# Designing a minibinder against Cervidpoxvirus DPV022

Target, the apoptosis regulator DPV022: MEAAIEFDEIVKKLLNIYINDICTMGEKRLLNNYEKSILDRIYKSCEYIKKNYELDFNSMYNQININDITTSDIKSKIIESLLIDSRPSVKLATLSFISLIAEKWGEKNRTKIMEILSNEIVEKISNNGKDFIDFIDRDDDDIVDDYVLITNYLKITIFGAILGITAYYICKYLLKSIF

Starting design, a 94-residue helical minibinder: SIEDKIIAKIEKVQEILAQLLEIVKAGVVDEFIKYYLEKFYEASEEAQAYIDKALASDDDDDKEYYYEKAADYLQQALGYLKIILAYIAIKSSN

Predicted starting complex, target first:
Amino acid sequence: MEAAIEFDEIVKKLLNIYINDICTMGEKRLLNNYEKSILDRIYKSCEYIKKNYELDFNSMYNQININDITTSDIKSKIIESLLIDSRPSVKLATLSFISLIAEKWGEKNRTKIMEILSNEIVEKISNNGKDFIDFIDRDDDDIVDDYVLITNYLKITIFGAILGITAYYICKYLLKSIF
Amino acid sequence: SIEDKIIAKIEKVQEILAQLLEIVKAGVVDEFIKYYLEKFYEASEEAQAYIDKALASDDDDDKEYYYEKAADYLQQALGYLKIILAYIAIKSSN
Repeated sequence: MEAAIEFDEIVKKLLNIYINDICTMGEKRLLNNYEKSILDRIYKSCEYIKKNYELDFNSMYNQININDITTSDIKSKIIESLLIDSRPSVKLATLSFISLIAEKWGEKNRTKIMEILSNEIVEKISNNGKDFIDFIDRDDDDIVDDYVLITNYLKITIFGAILGITAYYICKYLLKSIF
Repeated sequence: SIEDKIIAKIEKVQEILAQLLEIVKAGVVDEFIKYYLEKFYEASEEAQAYIDKALASDDDDDKEYYYEKAADYLQQALGYLKIILAYIAIKSSN
């Protein structure tokens, strides 16, 4: 149990470093060789997924952007919905998508990006941290070959969430605004 | 694929909603538009429920069934939005 908790804490630490580095000059941290190896795997895996599924990832981002989805709704209705599925593949894909948002928004939106990668989201990804670490330690070709189905899960979840958000706003404000 | 059909229908819904938002924000909503927006919301809720069921399913046959149901409700939701568009077009031509 304490060894499993140690892996969860490692993942928590490294997720915060990774996302901060994506949209800023990264802060320097004293990481041991094991932690450096895992962080490098996170960087490489997320970049590989974003490149190999670039069209799908840009399509999902575009739906957020075009519909002016708020930071709060991205966190609570998109990212949290994705992470109902606890598989390491889904966690890595979700992290890759957050990484894409961070790249698109850039450094001036760092506060909003860190709001998305909140303590709640970090806890969900870091749960069973050993399984996550073992999964990303796989060869890149093995990871990518499985991701057609995972990308479809992301697309359906994100598009479905956006439908719910926009339908709710239009109907809630209209039905309340008529007396 | 059925997933691609669902995504395409959602994209079409979003396209029509963007057109209707200008009318909605201007406060130009009568009882006809309100009724069909309520029907749209109900169908949208059903579609979302079946998407959630499909996503939670481990069985490929169950996932297919739930996605087919979701597609059916998305088609109904689209129908209600198209009724609103046609109504607005008729009012504008008079």

The site is a largely hydrophobic helical stretch near the target's C-terminus, from about L149 to F179, flanked by target residues S59 to D68. The binder meets it mainly with helices 1 and 2.

Every structure and binding effect here is computed, not measured. Each mutant is made from the working design, the best so far, and compared with it. Mutations always refer to the binder.

## The flanks of the interface

Problem: What happens when K34E reverses a charge on helix 2?

Solution: Predicted affinity falls sharply, and K34 stays. The lysine lies against target L175, whereas the mutant cannot be placed on the target with any confidence. A carboxylate may be unwelcome beside this hydrophobic patch, though there are no reliable new contacts to confirm that.

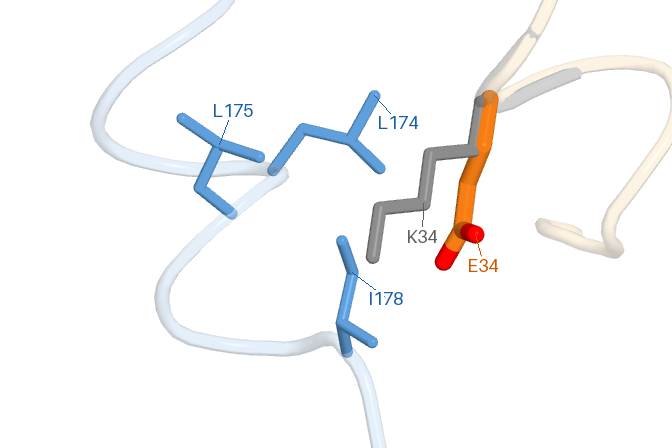
K34E near target L174, L175 and I178, with the old side chain in gray, the new one in orange and target residues in blue. Throughout, dashed lines are the polar contacts of just the one model drawn; the text follows the consensus of the predictions, so the two can differ.

Problem: How does E11P, in helix 1, affect the design?

Solution: The mutant is far less likely to bind, by the model, and is dropped. E11 rests on target F159, but with proline no dependable binding arrangement emerges. Proline lacks the backbone NH needed for helical hydrogen bonding, so it probably distorts a helix that supplies much of the interface.

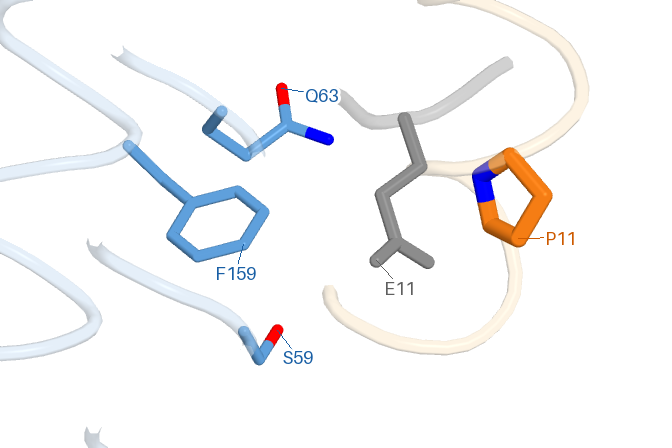
E11P, overlaid on the earlier design's pose, with target S59, Q63 and F159.

## The inner face of helix 1

Problem: What does swapping one isomer for another, I10L, do?

Solution: Computed binding goes up, and I10L enters the working design. Isoleucine touches target F159 and L163; leucine keeps both and adds G160. Glycine leaves room on a helix surface, which leucine, branching farther from its backbone, may fill better.

Elsewhere, binder I7 gains target N152 and binder F40 gains target L163. Binder V13 loses that leucine, and binder Q14 loses its packing and hydrogen bond with target T166.

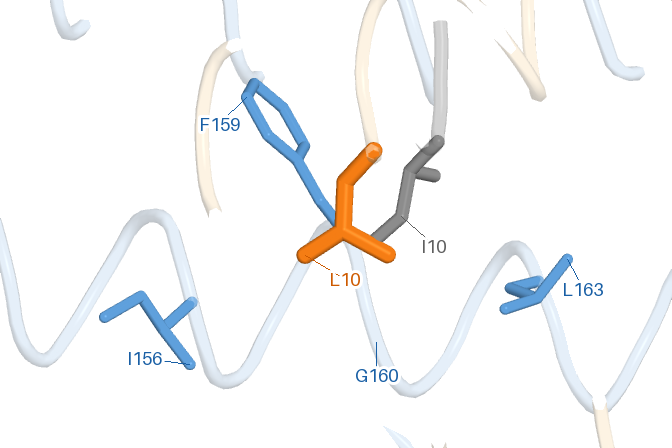
I10L with target I156, F159, G160 and L163.

Problem: Farther along helix 1, what follows from the smaller side chain of L21V?

Solution: The modelled interaction gets stronger, so L21V is carried forward. Leucine contacts target I170, while valine contacts both I170 and Y169. Binder V24, K25 and V29 also pick up target I170, L174 and F179, respectively. A side chain that branches near the backbone may let this end of the helix settle more snugly.

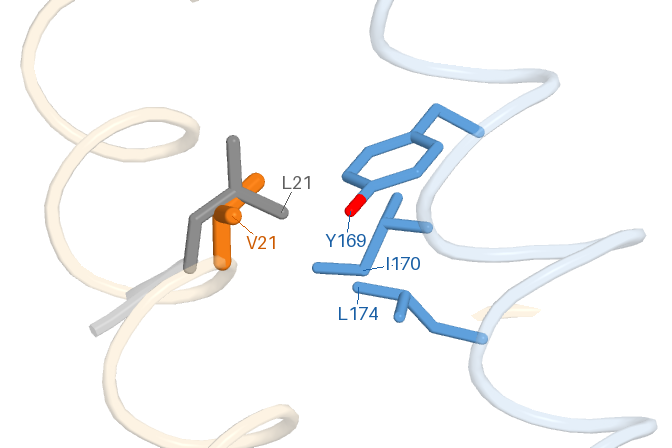
L21V with target Y169, I170 and L174.

Problem: Q14L replaces an amide with a hydrocarbon. What is the result?

Solution: Predicted affinity rises, and the working design now carries I10L+L21V+Q14L. Before this mutation, Q14 touches target I162 and has regained its hydrogen bond to target T166. Leucine gives up that bond but nestles among target Q63, F159, I162 and L163. Covering this mostly nonpolar surface seems to be worth more than the polar contact.

The gain comes even though binder L10 loses target G160, binder F40 loses target C171, and binder E22 approaches the similarly charged target D68.

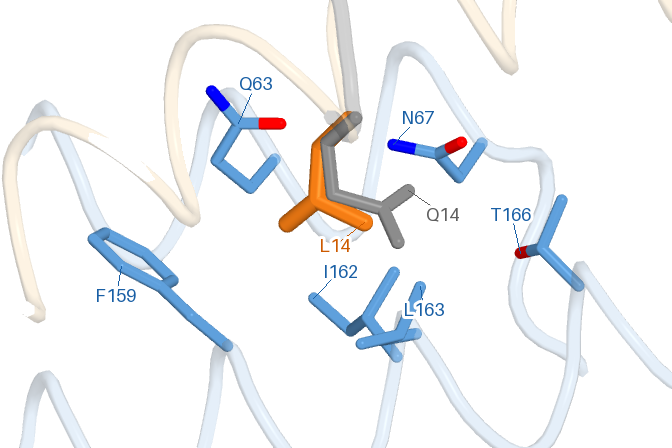
Q14L with target Q63, N67, F159, I162, L163 and T166.

## Around target I156

Problem: What does an aromatic ring at the start of helix 1, E3Y, change?

Solution: Computed binding stays about level, and E3 remains. Tyrosine keeps the glutamate's contact with target I156 and adds N152, while binder L37 gains target C171. However, binder L10 loses target L163 and binder L55 loses target I156, so the gains and losses may cancel.

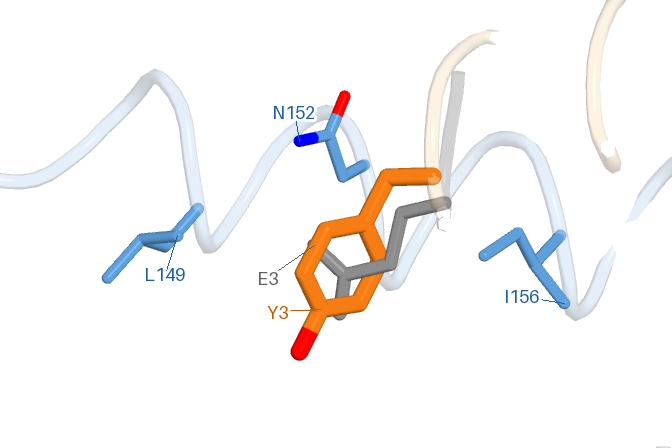
E3Y with target L149, N152 and I156.

Problem: Y67F removes a hydroxyl from helix 3. Does it matter?

Solution: Predicted affinity hardly moves, so the tyrosine stays. Either ring leans on target I156, which suggests that the ring makes the contact and the hydroxyl contributes little.

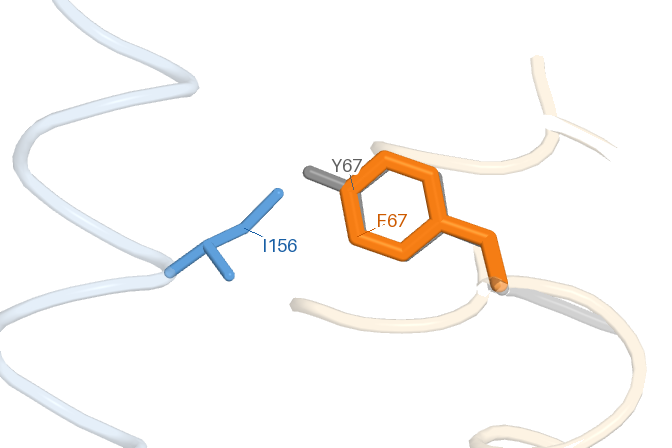
Y67F with target I156.

## From target Y169 to the C-terminus

Problem: How does L37I, on helix 2, compare?

Solution: It performs about the same in silico and is not adopted. Leucine touches target I170, and isoleucine extends this to C171 and L175. Both isomers appear to suit this hydrophobic surface, and a wider set of neighbours need not mean a better fit.

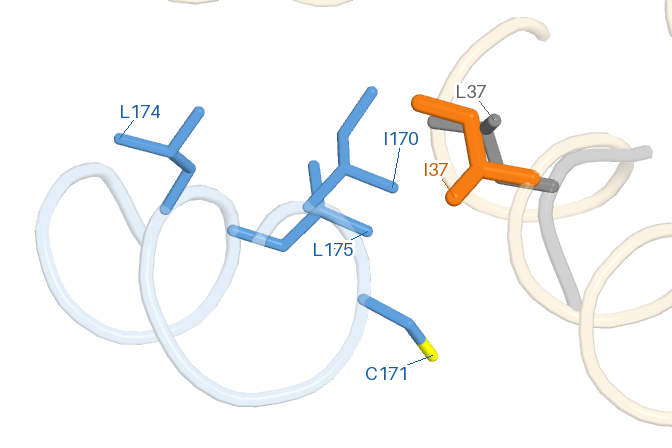
L37I with target I170, C171, L174 and L175.

Problem: What comes of K34R, which keeps the positive charge?

Solution: The modelled interaction is essentially unchanged, and lysine stays. In the working design K34 now lies against target F179, whereas arginine only grazes target S177. The F179 contact therefore looks dispensable.

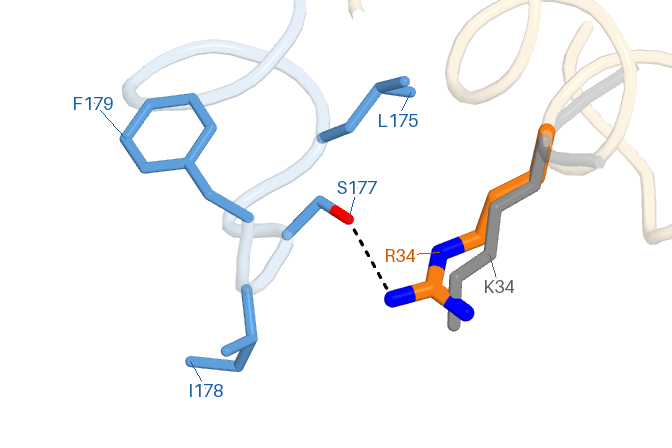
K34R with target L175, S177, I178 and F179.

Problem: And if K34Q removes the charge?

Solution: The mutant is about as likely to bind, by the model, and is set aside. Glutamine retains target F179, while binder E3 gains target N152 and binder L37 gains target C171. A positive charge seems unnecessary here. The trouble with K34E may instead be its negative charge, although that mutant was made from the starting design.

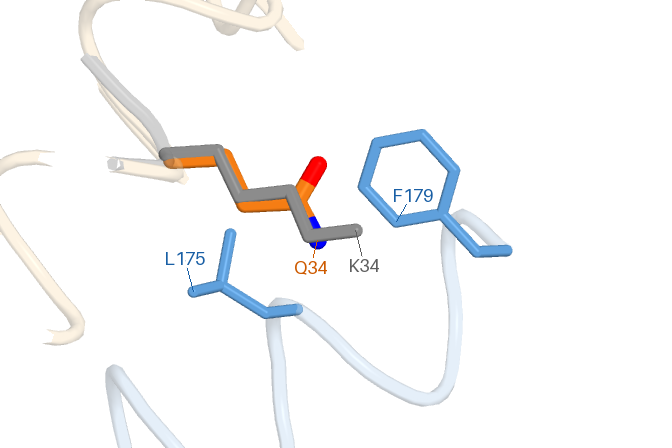
K34Q with target L175 and F179.

Problem: What is the effect of adding one carbon on helix 1 with V21I?

Solution: Computed binding holds steady, so valine remains. Isoleucine keeps target I170 but trades Y169 for T166. Isoleucine is the size of the original leucine yet matches valine, which suggests that branching at the beta carbon matters more here than smallness.

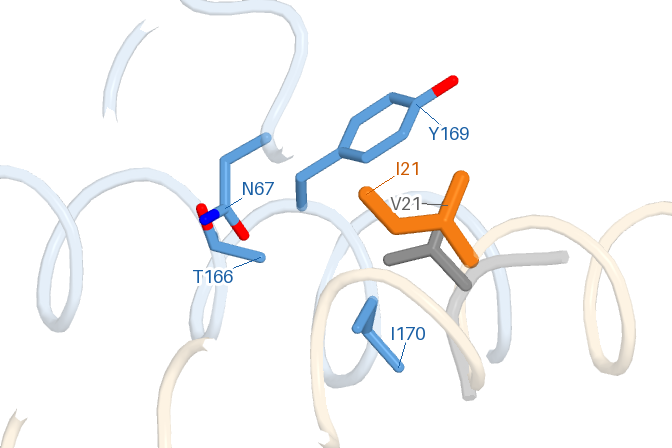
V21I with target N67, T166, Y169 and I170.

## The middle of the interface

Problem: How does the design respond to L17F in helix 1?

Solution: Predicted affinity falls, and L17 is retained. Leucine sits on target T166, and phenylalanine spreads onto A167 and I170 as well. But binder V21 loses target Y169, and binder E22 moves away from target D68. Easing that repulsion should help, so a plausible reading is that the bulky ring pushes this part of the helix off the target.

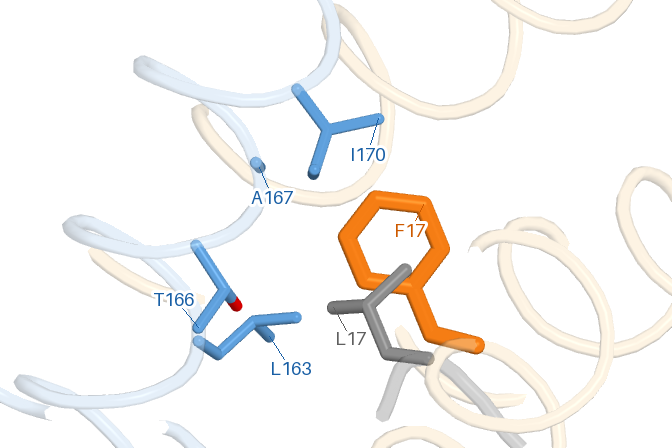
L17F with target L163, T166, A167 and I170.

Problem: What about the same substitution on helix 3, L74F?

Solution: The mutant underperforms by a wide margin in silico and is discarded. Leucine only brushes target L163, while phenylalanine presses against it. Binder I51 gains target I156, but binder I6, V21 and Q48 lose target I156, Y169 and L163, respectively. Losses so widely spread suggest that the ring crowds the helical bundle and shifts how it sits.

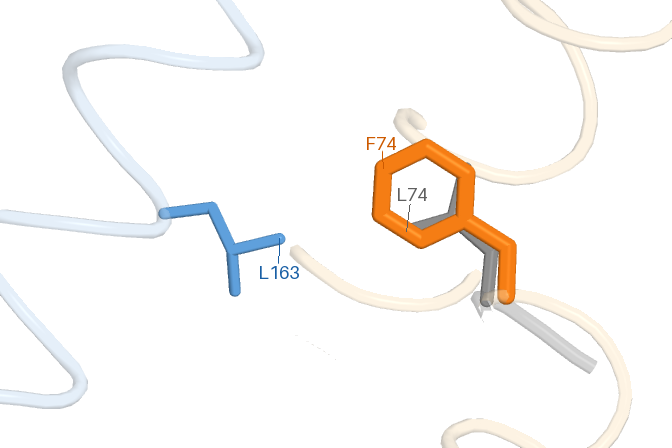
L74F with target L163.

## The rim of the site

Problem: What does K34I, a hydrophobic replacement on helix 2, do?

Solution: The modelled interaction is neither clearly stronger nor weaker, and K34 stays. Isoleucine keeps target F179 and adds L175, while binder L37 gains target C171. This edge position appears to accept positive, neutral polar and nonpolar side chains about equally.

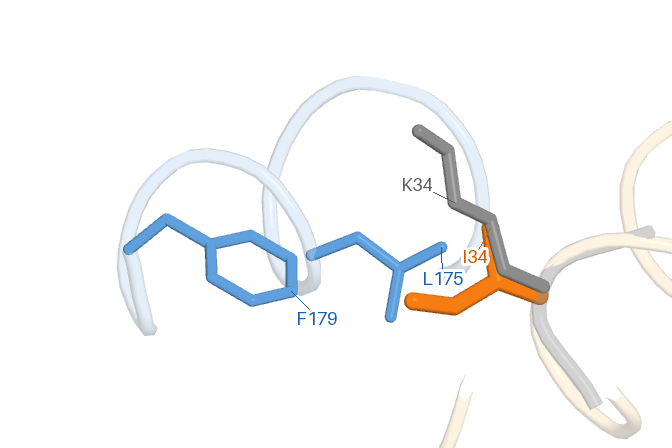
K34I with target L175 and F179.

Problem: How does K25R fare near the end of helix 1?

Solution: Predicted affinity is about the same, so the mutation is left out. Lysine scarcely reaches target Y169. Arginine hydrogen-bonds to it and lies against both Y169 and L174, and binder F40 regains target C171. The new contacts do not explain the flat result, though an exposed hydrogen bond often gains little over one made with water.

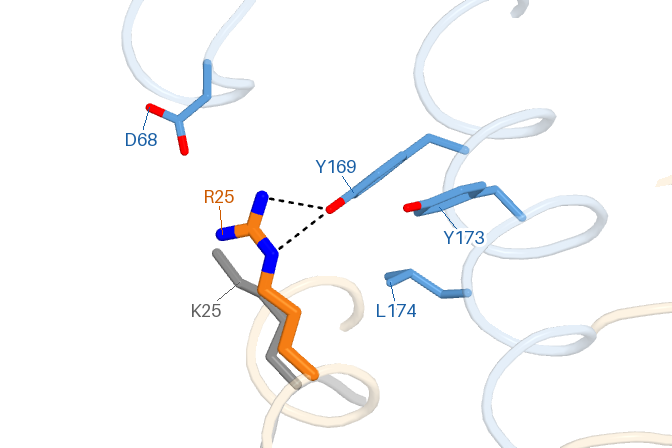
K25R with target D68, Y169, Y173 and L174.

Problem: What happens when E15Q neutralizes a charge on helix 1?

Solution: Computed binding shows no real change, and E15 stays. Glutamate just skims target Q63, and glutamine has no lasting contact with the target. Binder V21 also loses target Y169. Position 15 seems too peripheral for its charge to matter much.

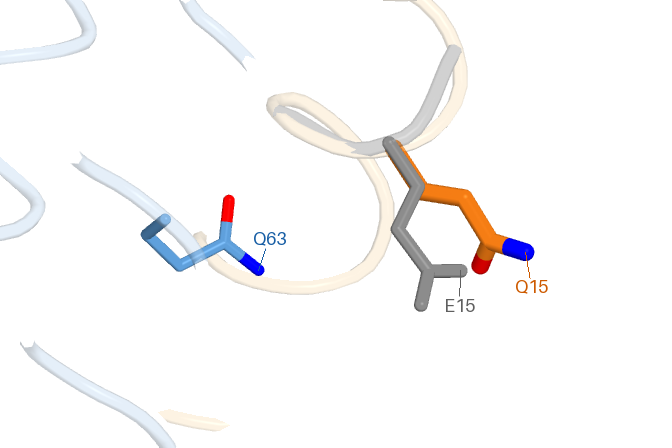
E15Q with target Q63.

## The resulting complex

The best design is I10L+L21V+Q14L. It far outperforms the starting design in silico, and its interface is predicted with confidence.

Final sequence: SIEDKIIAKLEKVLEILAQLVEIVKAGVVDEFIKYYLEKFYEASEEAQAYIDKALASDDDDDKEYYYEKAADYLQQALGYLKIILAYIAIKSSN

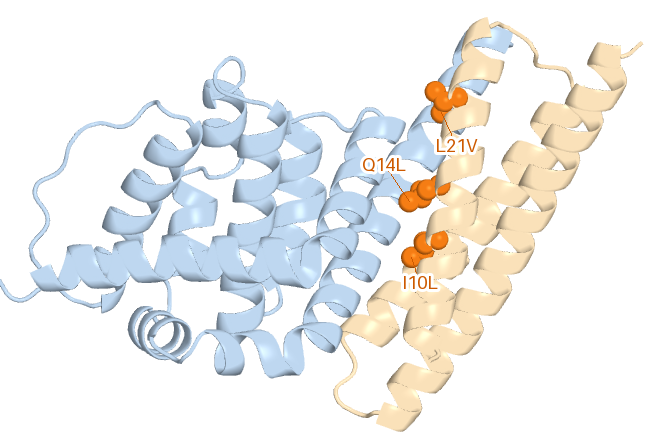
The whole final complex, with the target in pale blue, the binder in pale orange and the side chains that differ from the start as orange spheres.

## What this target wants from a binder

The predictions favor an intact helix 1 with a well-fitted aliphatic face. Binder L10 and L14 cover target F159 and L163, with L14 also reaching I162 and Q63. Position 17 prefers leucine to phenylalanine against target T166, and position 21 prefers valine or isoleucine to leucine against target I170.

Other contacts complete the modelled interface. Binder I6, I7, L55 and Y67 gather around target I156, and position 67 accepts either tyrosine or phenylalanine. Binder F40 and Y41 cover target A167 and its neighbours, while position 37 takes leucine or isoleucine against target I170. Of these binder positions, only 37 and 67 were varied.

The substitutions tried at binder positions 3, 15 and 25 make little predicted difference, as do arginine, glutamine and isoleucine at 34. The model argues against glutamate at 34, proline at 11, and phenylalanine at 17 or 74. Overall, it favors nonpolar side chains of the right shape at the centre of the interface over added bulk there or extra contacts at the rim.